An antibody interface with a DUF302 domain

A loop tryptophan, with its broad aromatic ring, is the landmark of this site on a DUF302 domain-containing protein from Polyangiaceae. Here an antibody Fv is varied against it, each mutant being made from and compared with the current lead. All structures and binding effects are computed, and none is an experimental finding.

Target: MKEHNRLRIERLTARYARRIEETRPTAEAEFLREFDALRERVLRPQMEEFAGELRKAGHAPRLVFDEGHGRPSIELALGLREATATRNVVGFCVIRWTGYPLQVLAYLEVNPTPFDLDRFARPADVSPERVEQLLVEAIEQILVCNAP

Starting design, numbered sequentially along each chain: VH: QVQLVQSGAEVKKPGSSVKVSCKASGGTFRNYAVGWVRQAPGQGLEWVGSVVPISGTANYARKFQGRVTITADKSSNIAYMELTSLRFEDTAVYYCARGLPQPDEDYQDINLTPLDVWGQGTTVTVSS VL: QSALTQPPSASGSPGQSVTISCTGTYNSKAFGDFVSWYQQHAGKVPKLMIFEVSKRPSGVPDRFSGSKSGNTASLTVSGLQAEDEADYYCSSINFAHPYIVFGGGTKLTVL

Here is the predicted structure of the unmutated complex.
């Protein structure tokens, strides 16, 4: 076998093995189950707590699940009493993009510009302390950007 | 080697629509994101939207949501951008561009990449 | 208004080095992994010079380099030549509402 053909077969075989591993249904299912656990045990309770504070201030906050259609997510929509026509949300979702494994994304949308806040390789990397920090920072930005 | 060729200049009235085409020659769109970027006179670059021809998935800048439709014909290597309810501020050169080559042919939900190959641009003038 | 801020102009003499900055509007830990730089000569189409912060497409001279630190990406043009006079745009990719964002552009003048 000529050397360049042996090297070509080695590259093709390595690419094939990598694609098989990256597309394994069990790894994706495990990631999604981990995200569901994160969402129910950490994200939803903390967002509900912040929603309570927003209601005390006269706003109409809402939790919205799976807004992205086909991507697991949870959003806190602030529902500001003086800016109800604008999209003001902070959220967490599962994303994938070409050539990369699944990730958790923390994001902000305000007036209605979206911003990626942080990315996490695994749901387990999202600590309750980081979630609180992200929620406070995002709510502050939304209030500042909507202030007269 | 791949070249993107766009349709010719357009002069349109406010409230009308325009549809710009972009054809790949010497290559393909099939496994690449196709982006649309505009540039108003004397201004910078502004992303309008993108499409992935193999899936038909399109993403639009929120500014254009509801006025823009970006499509691709996966069999003919042609992408289209249609912008409706034209305004004077829509006067610009509209570029199509193909993203960088992907290392994997499998499609994912999000396929935005840096824009490598650019069409020559299509001038759209909105005038009374 | 752009989520990426660039200086409106930069200048240098032939043979010198010039650095153009691109700063994210928010201090984001997601910033910078997918920053690209485009060159546009007057009346011409944009050309991709740098992608993924520091990678050069085939055919781009190595005197064009990219880097990032914190919330700021940088394009450095060393050994400045007259043909480097152009507008330079940074861009980034956002994934939540997937889109490509461009900076406002920097006009580079070669003195």
């Amino acid at each position: 076998m000529k050397e360049h053909n042996r090297l070509r077969i080695e590259r093709l075989t390595a690419r094939y093995a990598r694609r098989i591993e990256e597309t394994r249904p069990t790894a994706e299912a495990e990631f999604l189950r981990e995200f569901d656990a994160l969402r129910e045990r950490v994200l939803r309770p903390q967002m509900e707590e912040f929603a309570g504070e927003l209601r005390k201030a006269g706003h109409a906050p809402r939790l919205v699940f799976d807004e992205g259609h086909g991507r697991p997510s949870i959003e806190l929509a602030l529902g500001l009493r003086e800016a109800t026509a604008t999209r003001n949300v902070v959220g967490f979702c599962v994303i994938r993009w070409t050539g990369y494994p699944l990730q958790v994304l923390a994001y902000l949308e305000v007036n209605p510009t979206p911003f990626d806040l942080d990315r996490f390789a695994r749901p387990a990397d999202v600590s309750p302390e980081r979630v609180e920090q992200l929620l406070v920072e995002a709510i502050e930005q939304i209030l500042v950007c909507n202030a007269p | 080697q791949v070249q993107l060729v766009q349709s010719g200049a357009e002069v349109k009235k406010p409230g009308s629509s325009v549809k710009v085409s972009c054809k790949a020659s010497g290559g393909t769109f099939r496994n690449y994101a196709v982006g649309w970027v505009r540039q108003a006179p004397g201004q910078g670059l502004e992303w309008v939207g993108s499409v992935v021809p193999i899936s038909g998935t399109a993403n639009y800048a929120r500014k254009f949501q509801g006025r823009v439709t970006i499509t691709a014909d996966k069999s003919s290597n042609i992408a289209y951008m249609e912008l409706t309810s034209l305004r004077f501020e829509d006067t610009a050169v509209y570029y199509c561009a193909r993203g960088l080559p992907q290392p994997d042919e499998d499609y994912q939900d999000i396929n935005l990449t840096p824009l490598d190959v650019w069409g020559q641009g299509t001038t759209v003038t909105v005038s009374s | 208004q752009s989520a990426l801020t660039q200086p409106p102009s930069a200048s240098g003499s032939p043979g010198q080095s010039v650095t153009i900055s691109c700063t994210g509007t928010y201090n984001s830990k997601a910033f910078g992994d997918f920053v690209s730089w485009y060159q546009q000569h007057a009346g011409k189409v944009p050309k991709l010079m740098i992608f993924e912060v520091s990678k050069r497409p085939s055919g781009v001279p190595d005197r064009f380099s990219g880097s990032k630190s914190g919330n700021t990406a940088s394009l450095t043009v060393s050994g400045l030549q007259a043909e480097d006079e152009a507008d330079y745009y940074c861009s980034s990719i956002n994934f939540a509402h997937p889109y490509i964002v461009f900076g406002g552009g920097t006009k580079l003048t070669v003195l």

At the outset, that tryptophan, target W97, touches heavy I110, light F34 and light F95. Light CDR-L1 and CDR-L3 also lie along the target strand from P114 to R119.

Light Y26M+K29L+N94S+H97E is computed to be highly unfavorable. The starting residues meet target F115, D116, L117 and D118, among others, so much of the strand contact changes at once. The mutant has no reliable modelled pose, and no single mutation can be blamed.

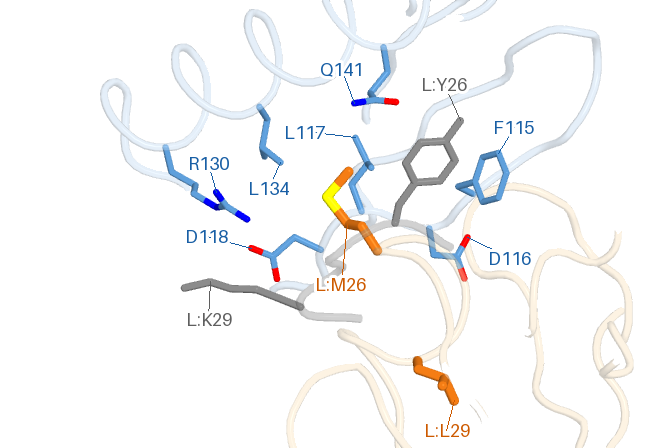
Light Y26M+K29L overlaid on the starting pose near target F115, L117 and D118, with old side chains gray, new ones orange and target residues blue. These views use one predicted model apiece and draw its polar contacts as dashes; some don't hold up in repeat predictions, and the text doesn't count them.

With heavy D106E and light D33Y+A96E+H97S, predicted binding is much weaker. Tyrosine cannot reproduce the salt bridge from light D33 to target R119, and glutamate puts a charge where light A96 rests against target Y107. Either could matter, but the new contacts cannot be modelled with confidence.

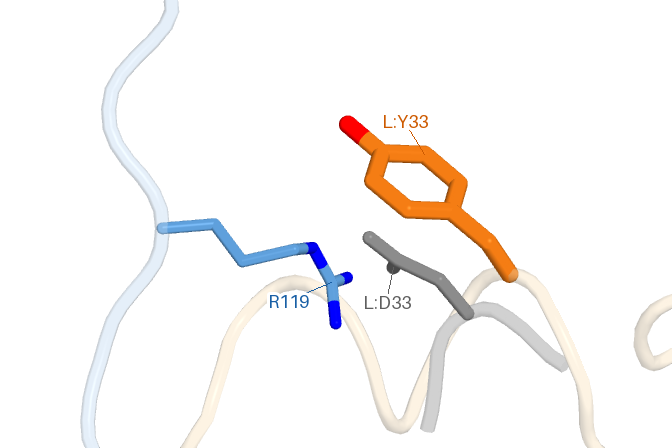
Light D33Y overlaid on the starting pose beside target R119.

Heavy R30S+Q102P+Q108L with light N94R leaves predicted affinity about the same. Heavy P102 gains contact with target T98, while heavy L108 gives up a hydrogen bond to target R96. Light R94 touches target D116 as asparagine did, without forming a salt bridge. Gains and losses may cancel, and the starting design is kept.

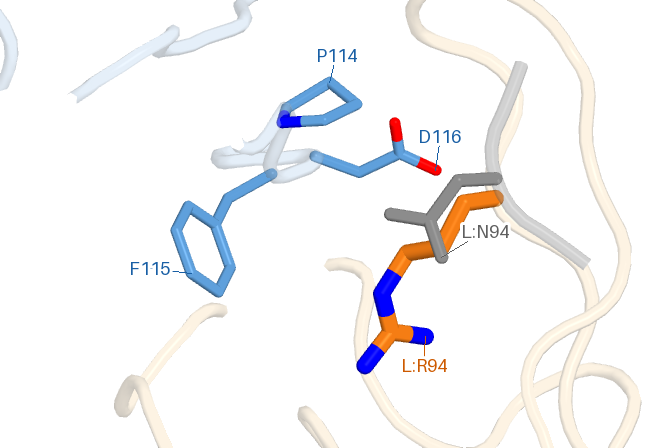
Light N94R beside target P114, F115 and D116.

Light A30D+F34A+E52D+N94E is expected to be a far weaker binder. Its pose is uncertain, but the starting contacts suggest two problems: acids arrive at light 30 and 94, next to the acidic target D116, and light 34 loses the ring that meets target W97 and Y100.

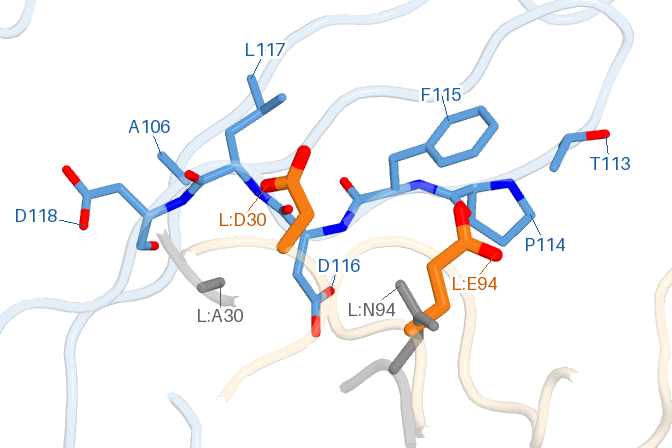
Light A30D+N94E overlaid on the starting pose near target D116 and D118.

For heavy I110D with light Y26R+E52L+Y99I, predicted affinity is lower. Charged side chains replace heavy I110 against target W97 and light Y26 against target F115. Losing these nonpolar contacts is a plausible cost, though no dependable pose supports the inference.

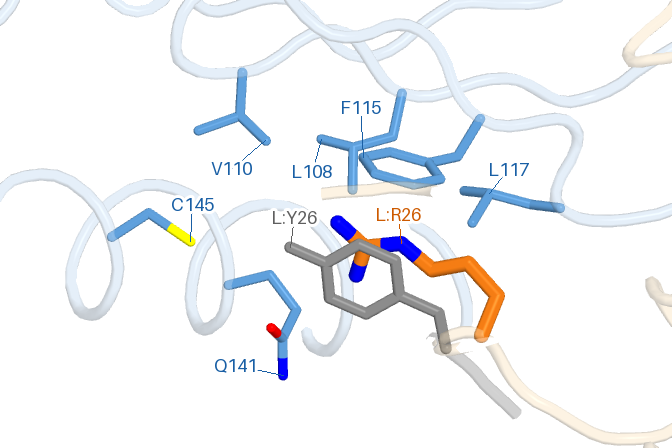
Light Y26R overlaid on the starting pose near target L108, F115 and Q141.

Heavy Q102T+D104Y with light N94H+Y99W gives much weaker predicted binding. The heavy positions had little or no contact, whereas light N94 and Y99 adjoin target D116 and P114. Tryptophan may crowd the proline, but the mutant cannot be placed reliably and the cause is unresolved.

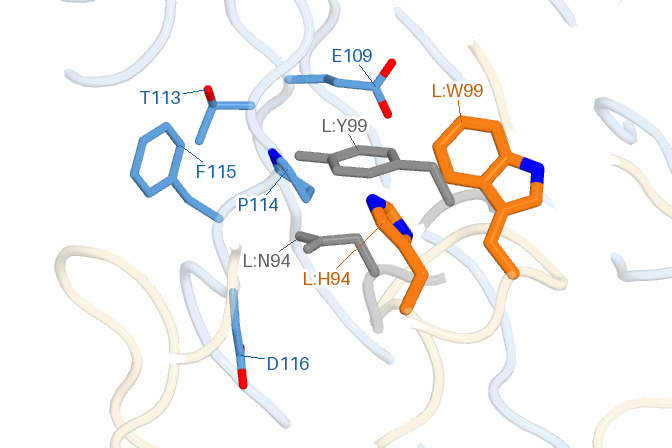
Light N94H+Y99W near target P114 and D116.

The combination of heavy Q102E+P114A and light N94D+F95L is computed to be strongly unfavorable. Light D94 would bring a negative charge beside target D116, and light L95 reduces the side chain facing target I95 and W97. With no settled pose, their effects cannot be separated from those in the heavy chain.

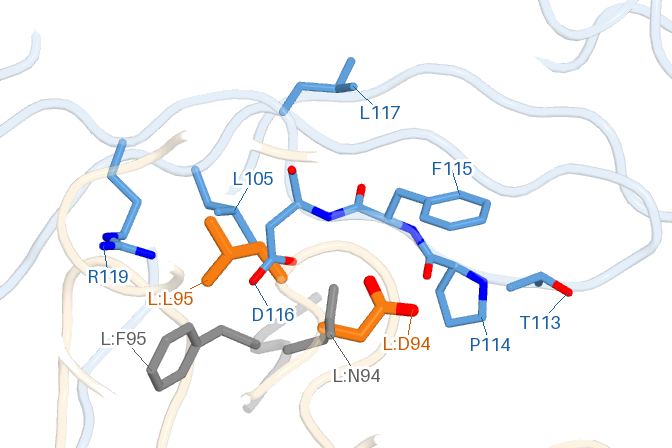
Light N94D+F95L overlaid on the starting pose near target P114, D116 and R119.

Light Y26F is computed to be roughly neutral. Phenylalanine keeps the contacts with target F115 and Q141 and adds target L108 and L117, while light A30 loses some contact with target R119. The tyrosine hydroxyl thus appears dispensable here, although Y26 stays in the current lead.

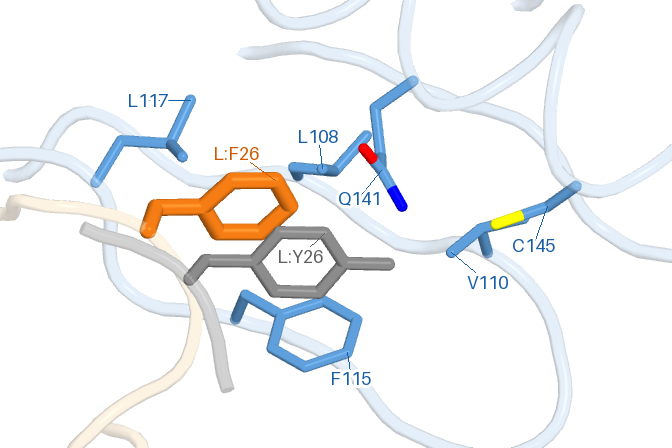
Light Y26F among target L108, F115, L117 and Q141.

With light N94F, predicted binding is stronger. Asparagine touched only target D116, whereas phenylalanine also reaches target P114. Proline rings sit well against aromatic faces, so added nonpolar contact probably explains the gain. This mutant becomes the current lead.

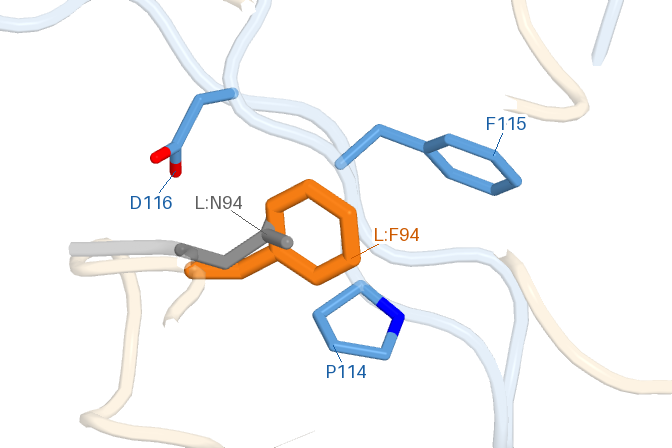
Light N94F beside target P114, F115 and D116.

Heavy D104Q with light F95L+H97F+Y99L is expected to be a much stronger binder. Light H97 only grazed the target, but F97 lies against target Y107, E109 and P114. Light L95 gives up contacts with target R71 and R119 yet retains target I95, W97 and the backbone hydrogen bond to D116. Light L99 still meets target P114, and heavy Q104 has no lasting contact.

The fuller contact at light 97 is an attractive explanation, but no mutant isolates it. Light F95L also appeared in an unfavorable combination, which shows how little a group reveals about one member. All four mutations are carried forward.

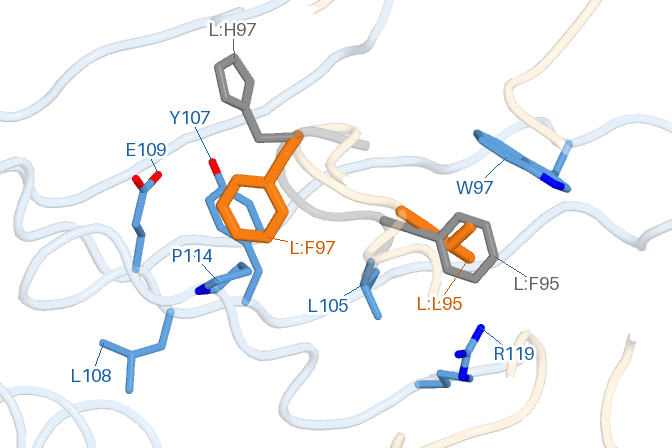
Light F95L+H97F near target W97, Y107, E109 and P114.

Light K29N lowers predicted affinity. Asparagine preserves the backbone hydrogen bond to target L117, adds a hydrogen bond to target D118 and removes a positive charge near target R130. These contacts do not explain the decline, though lysine's attraction to D118 may outweigh its repulsion from R130. The current lead retains K29.

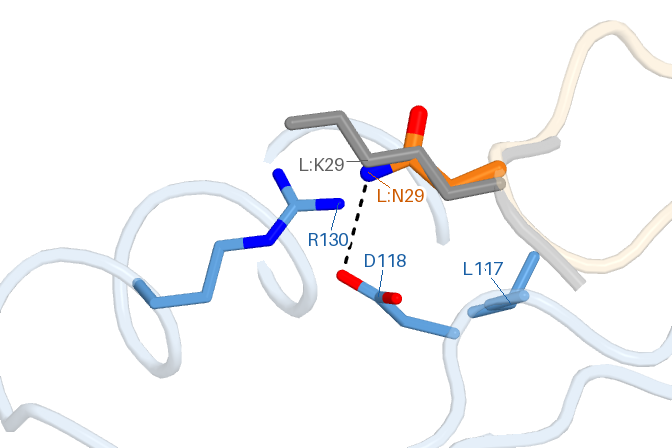
Light K29N beside target L117, D118 and R130.

For heavy L112V with light A30K+F34M+A96L, predicted binding is far weaker. Light A30 fits closely along target D116 to R119, and light A96 against target Y107, so larger side chains may not fit. Light 34 also loses its ring beside target W97. The pose is too uncertain to distinguish these possibilities.

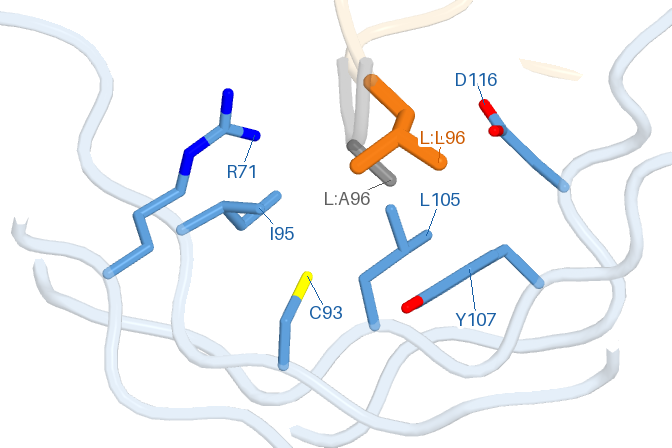
Light A96L near target R71, I95 and Y107.

Light Y26M+K29W+F34V+A96L is computed to be very unfavorable. It removes the rings facing target F115 and W97 and the positive charge beside target D118, and no credible pose emerges. Every mutant enlarging light A96 fares badly, which hints at limited room near target Y107, though each carries other mutations.

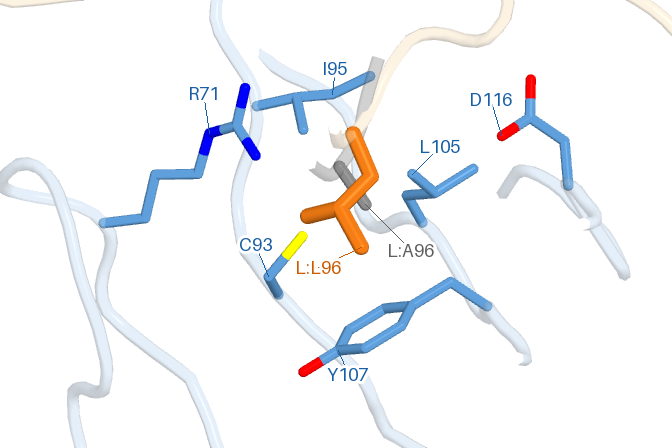
Light A96L among target C93, I95, L105 and Y107.

Heavy T57K+A58T+N111D with light K29N is expected to be a weaker binder. Heavy N111 touched target W97 and hydrogen bonded to target T98, and aspartate does neither. Light A30 loses its contacts with target L117, while heavy 57 and 58 remain out of contact. Because light K29N is predicted to be unfavorable alone, the cost of heavy N111D is uncertain.

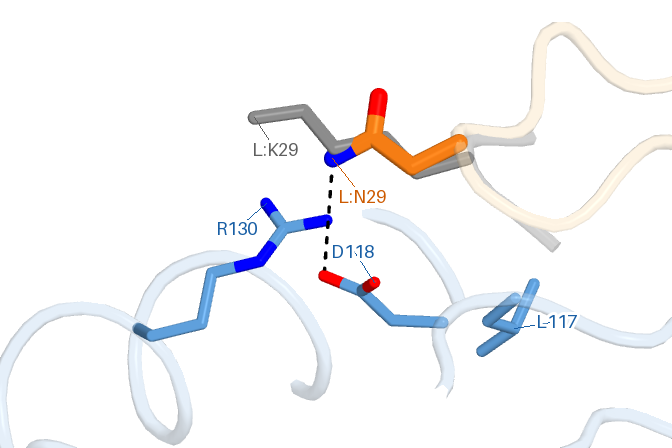
Light K29N near target L117, D118 and R130.

Predicted affinity is much lower for heavy L112R with light Y26S+L95R+F97L. Arginine replaces the light-chain leucine against target I95 and W97, bringing a charge to a nonpolar patch near target R71 and R119. The rings at light 26 and 97 also disappear. Any of these could contribute, and the resulting geometry is unclear.

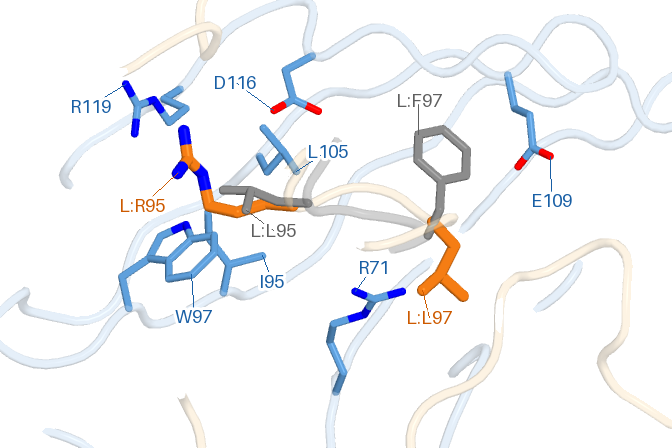
Light L95R+F97L near target R71, I95, W97 and R119.

Heavy Y107I+D109E with light D33E+V35I is computed to be favorable. Heavy D109 only brushed target T98, whereas the longer glutamate forms a salt bridge with target R96. Light E33 keeps the salt bridge to target R119 and lies closer against it, although light A30 loses R119 and light F34 loses target Y100. Neither new isoleucine makes steady contact. The acids' extra reach may account for the gain, but neither is tested alone. All four mutations are kept.

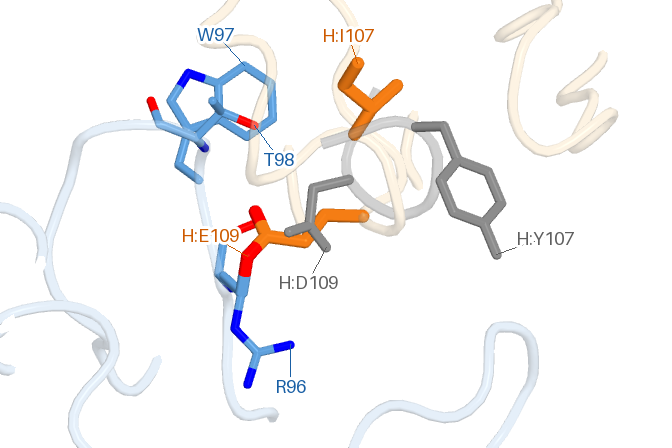
Heavy Y107I+D109E near target R96, W97 and T98.

This mutant is the best design overall, with a confidently modelled interface and much stronger predicted binding than the start. It carries heavy D104Q+Y107I+D109E and light D33E+V35I+N94F+F95L+H97F+Y99L.

Final design: VH: QVQLVQSGAEVKKPGSSVKVSCKASGGTFRNYAVGWVRQAPGQGLEWVGSVVPISGTANYARKFQGRVTITADKSSNIAYMELTSLRFEDTAVYYCARGLPQPQEDIQEINLTPLDVWGQGTTVTVSS VL: QSALTQPPSASGSPGQSVTISCTGTYNSKAFGEFISWYQQHAGKVPKLMIFEVSKRPSGVPDRFSGSKSGNTASLTVSGLQAEDEADYYCSSIFLAFPLIVFGGGTKLTVL

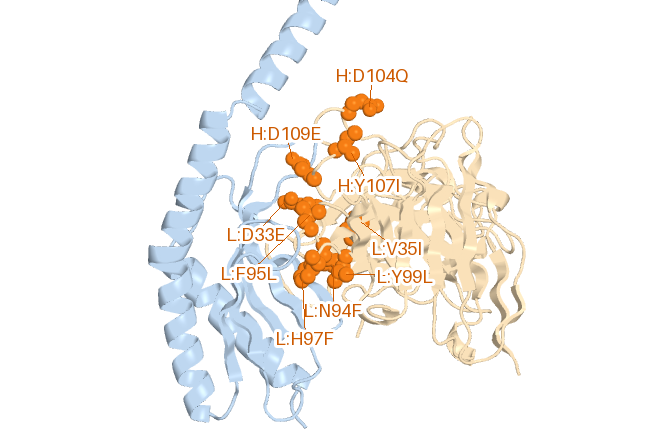
The final complex, with the target pale blue, the binder pale orange and side chains that differ from the start as orange spheres.

The predictions favor a binder that covers the target strand from P114 to R119 and its neighboring nonpolar surface. Around target P114 they favor phenylalanine at light 94, the only gain shown by a single mutation, together with phenylalanine at light 97 and leucine at light 99. Light 95 suits a hydrophobic side chain against target I95 and W97, and light 26 takes tyrosine or phenylalanine against target F115. Backbone hydrogen bonds from light 29, 30 and 95 engage target L117 and D116. Among polar contacts, the favored design has lysine at light 29 beside target D118, glutamates at light 33 and heavy 109 for target R119 and R96, and asparagine at heavy 111 for target T98.

The predictions disfavor asparagine at light 29. More tentatively, since the evidence comes from combined mutations, they argue against acids beside target D116, charges against target W97 or F115, loss of the ring at light 34, and anything larger than alanine at light 30 or 96.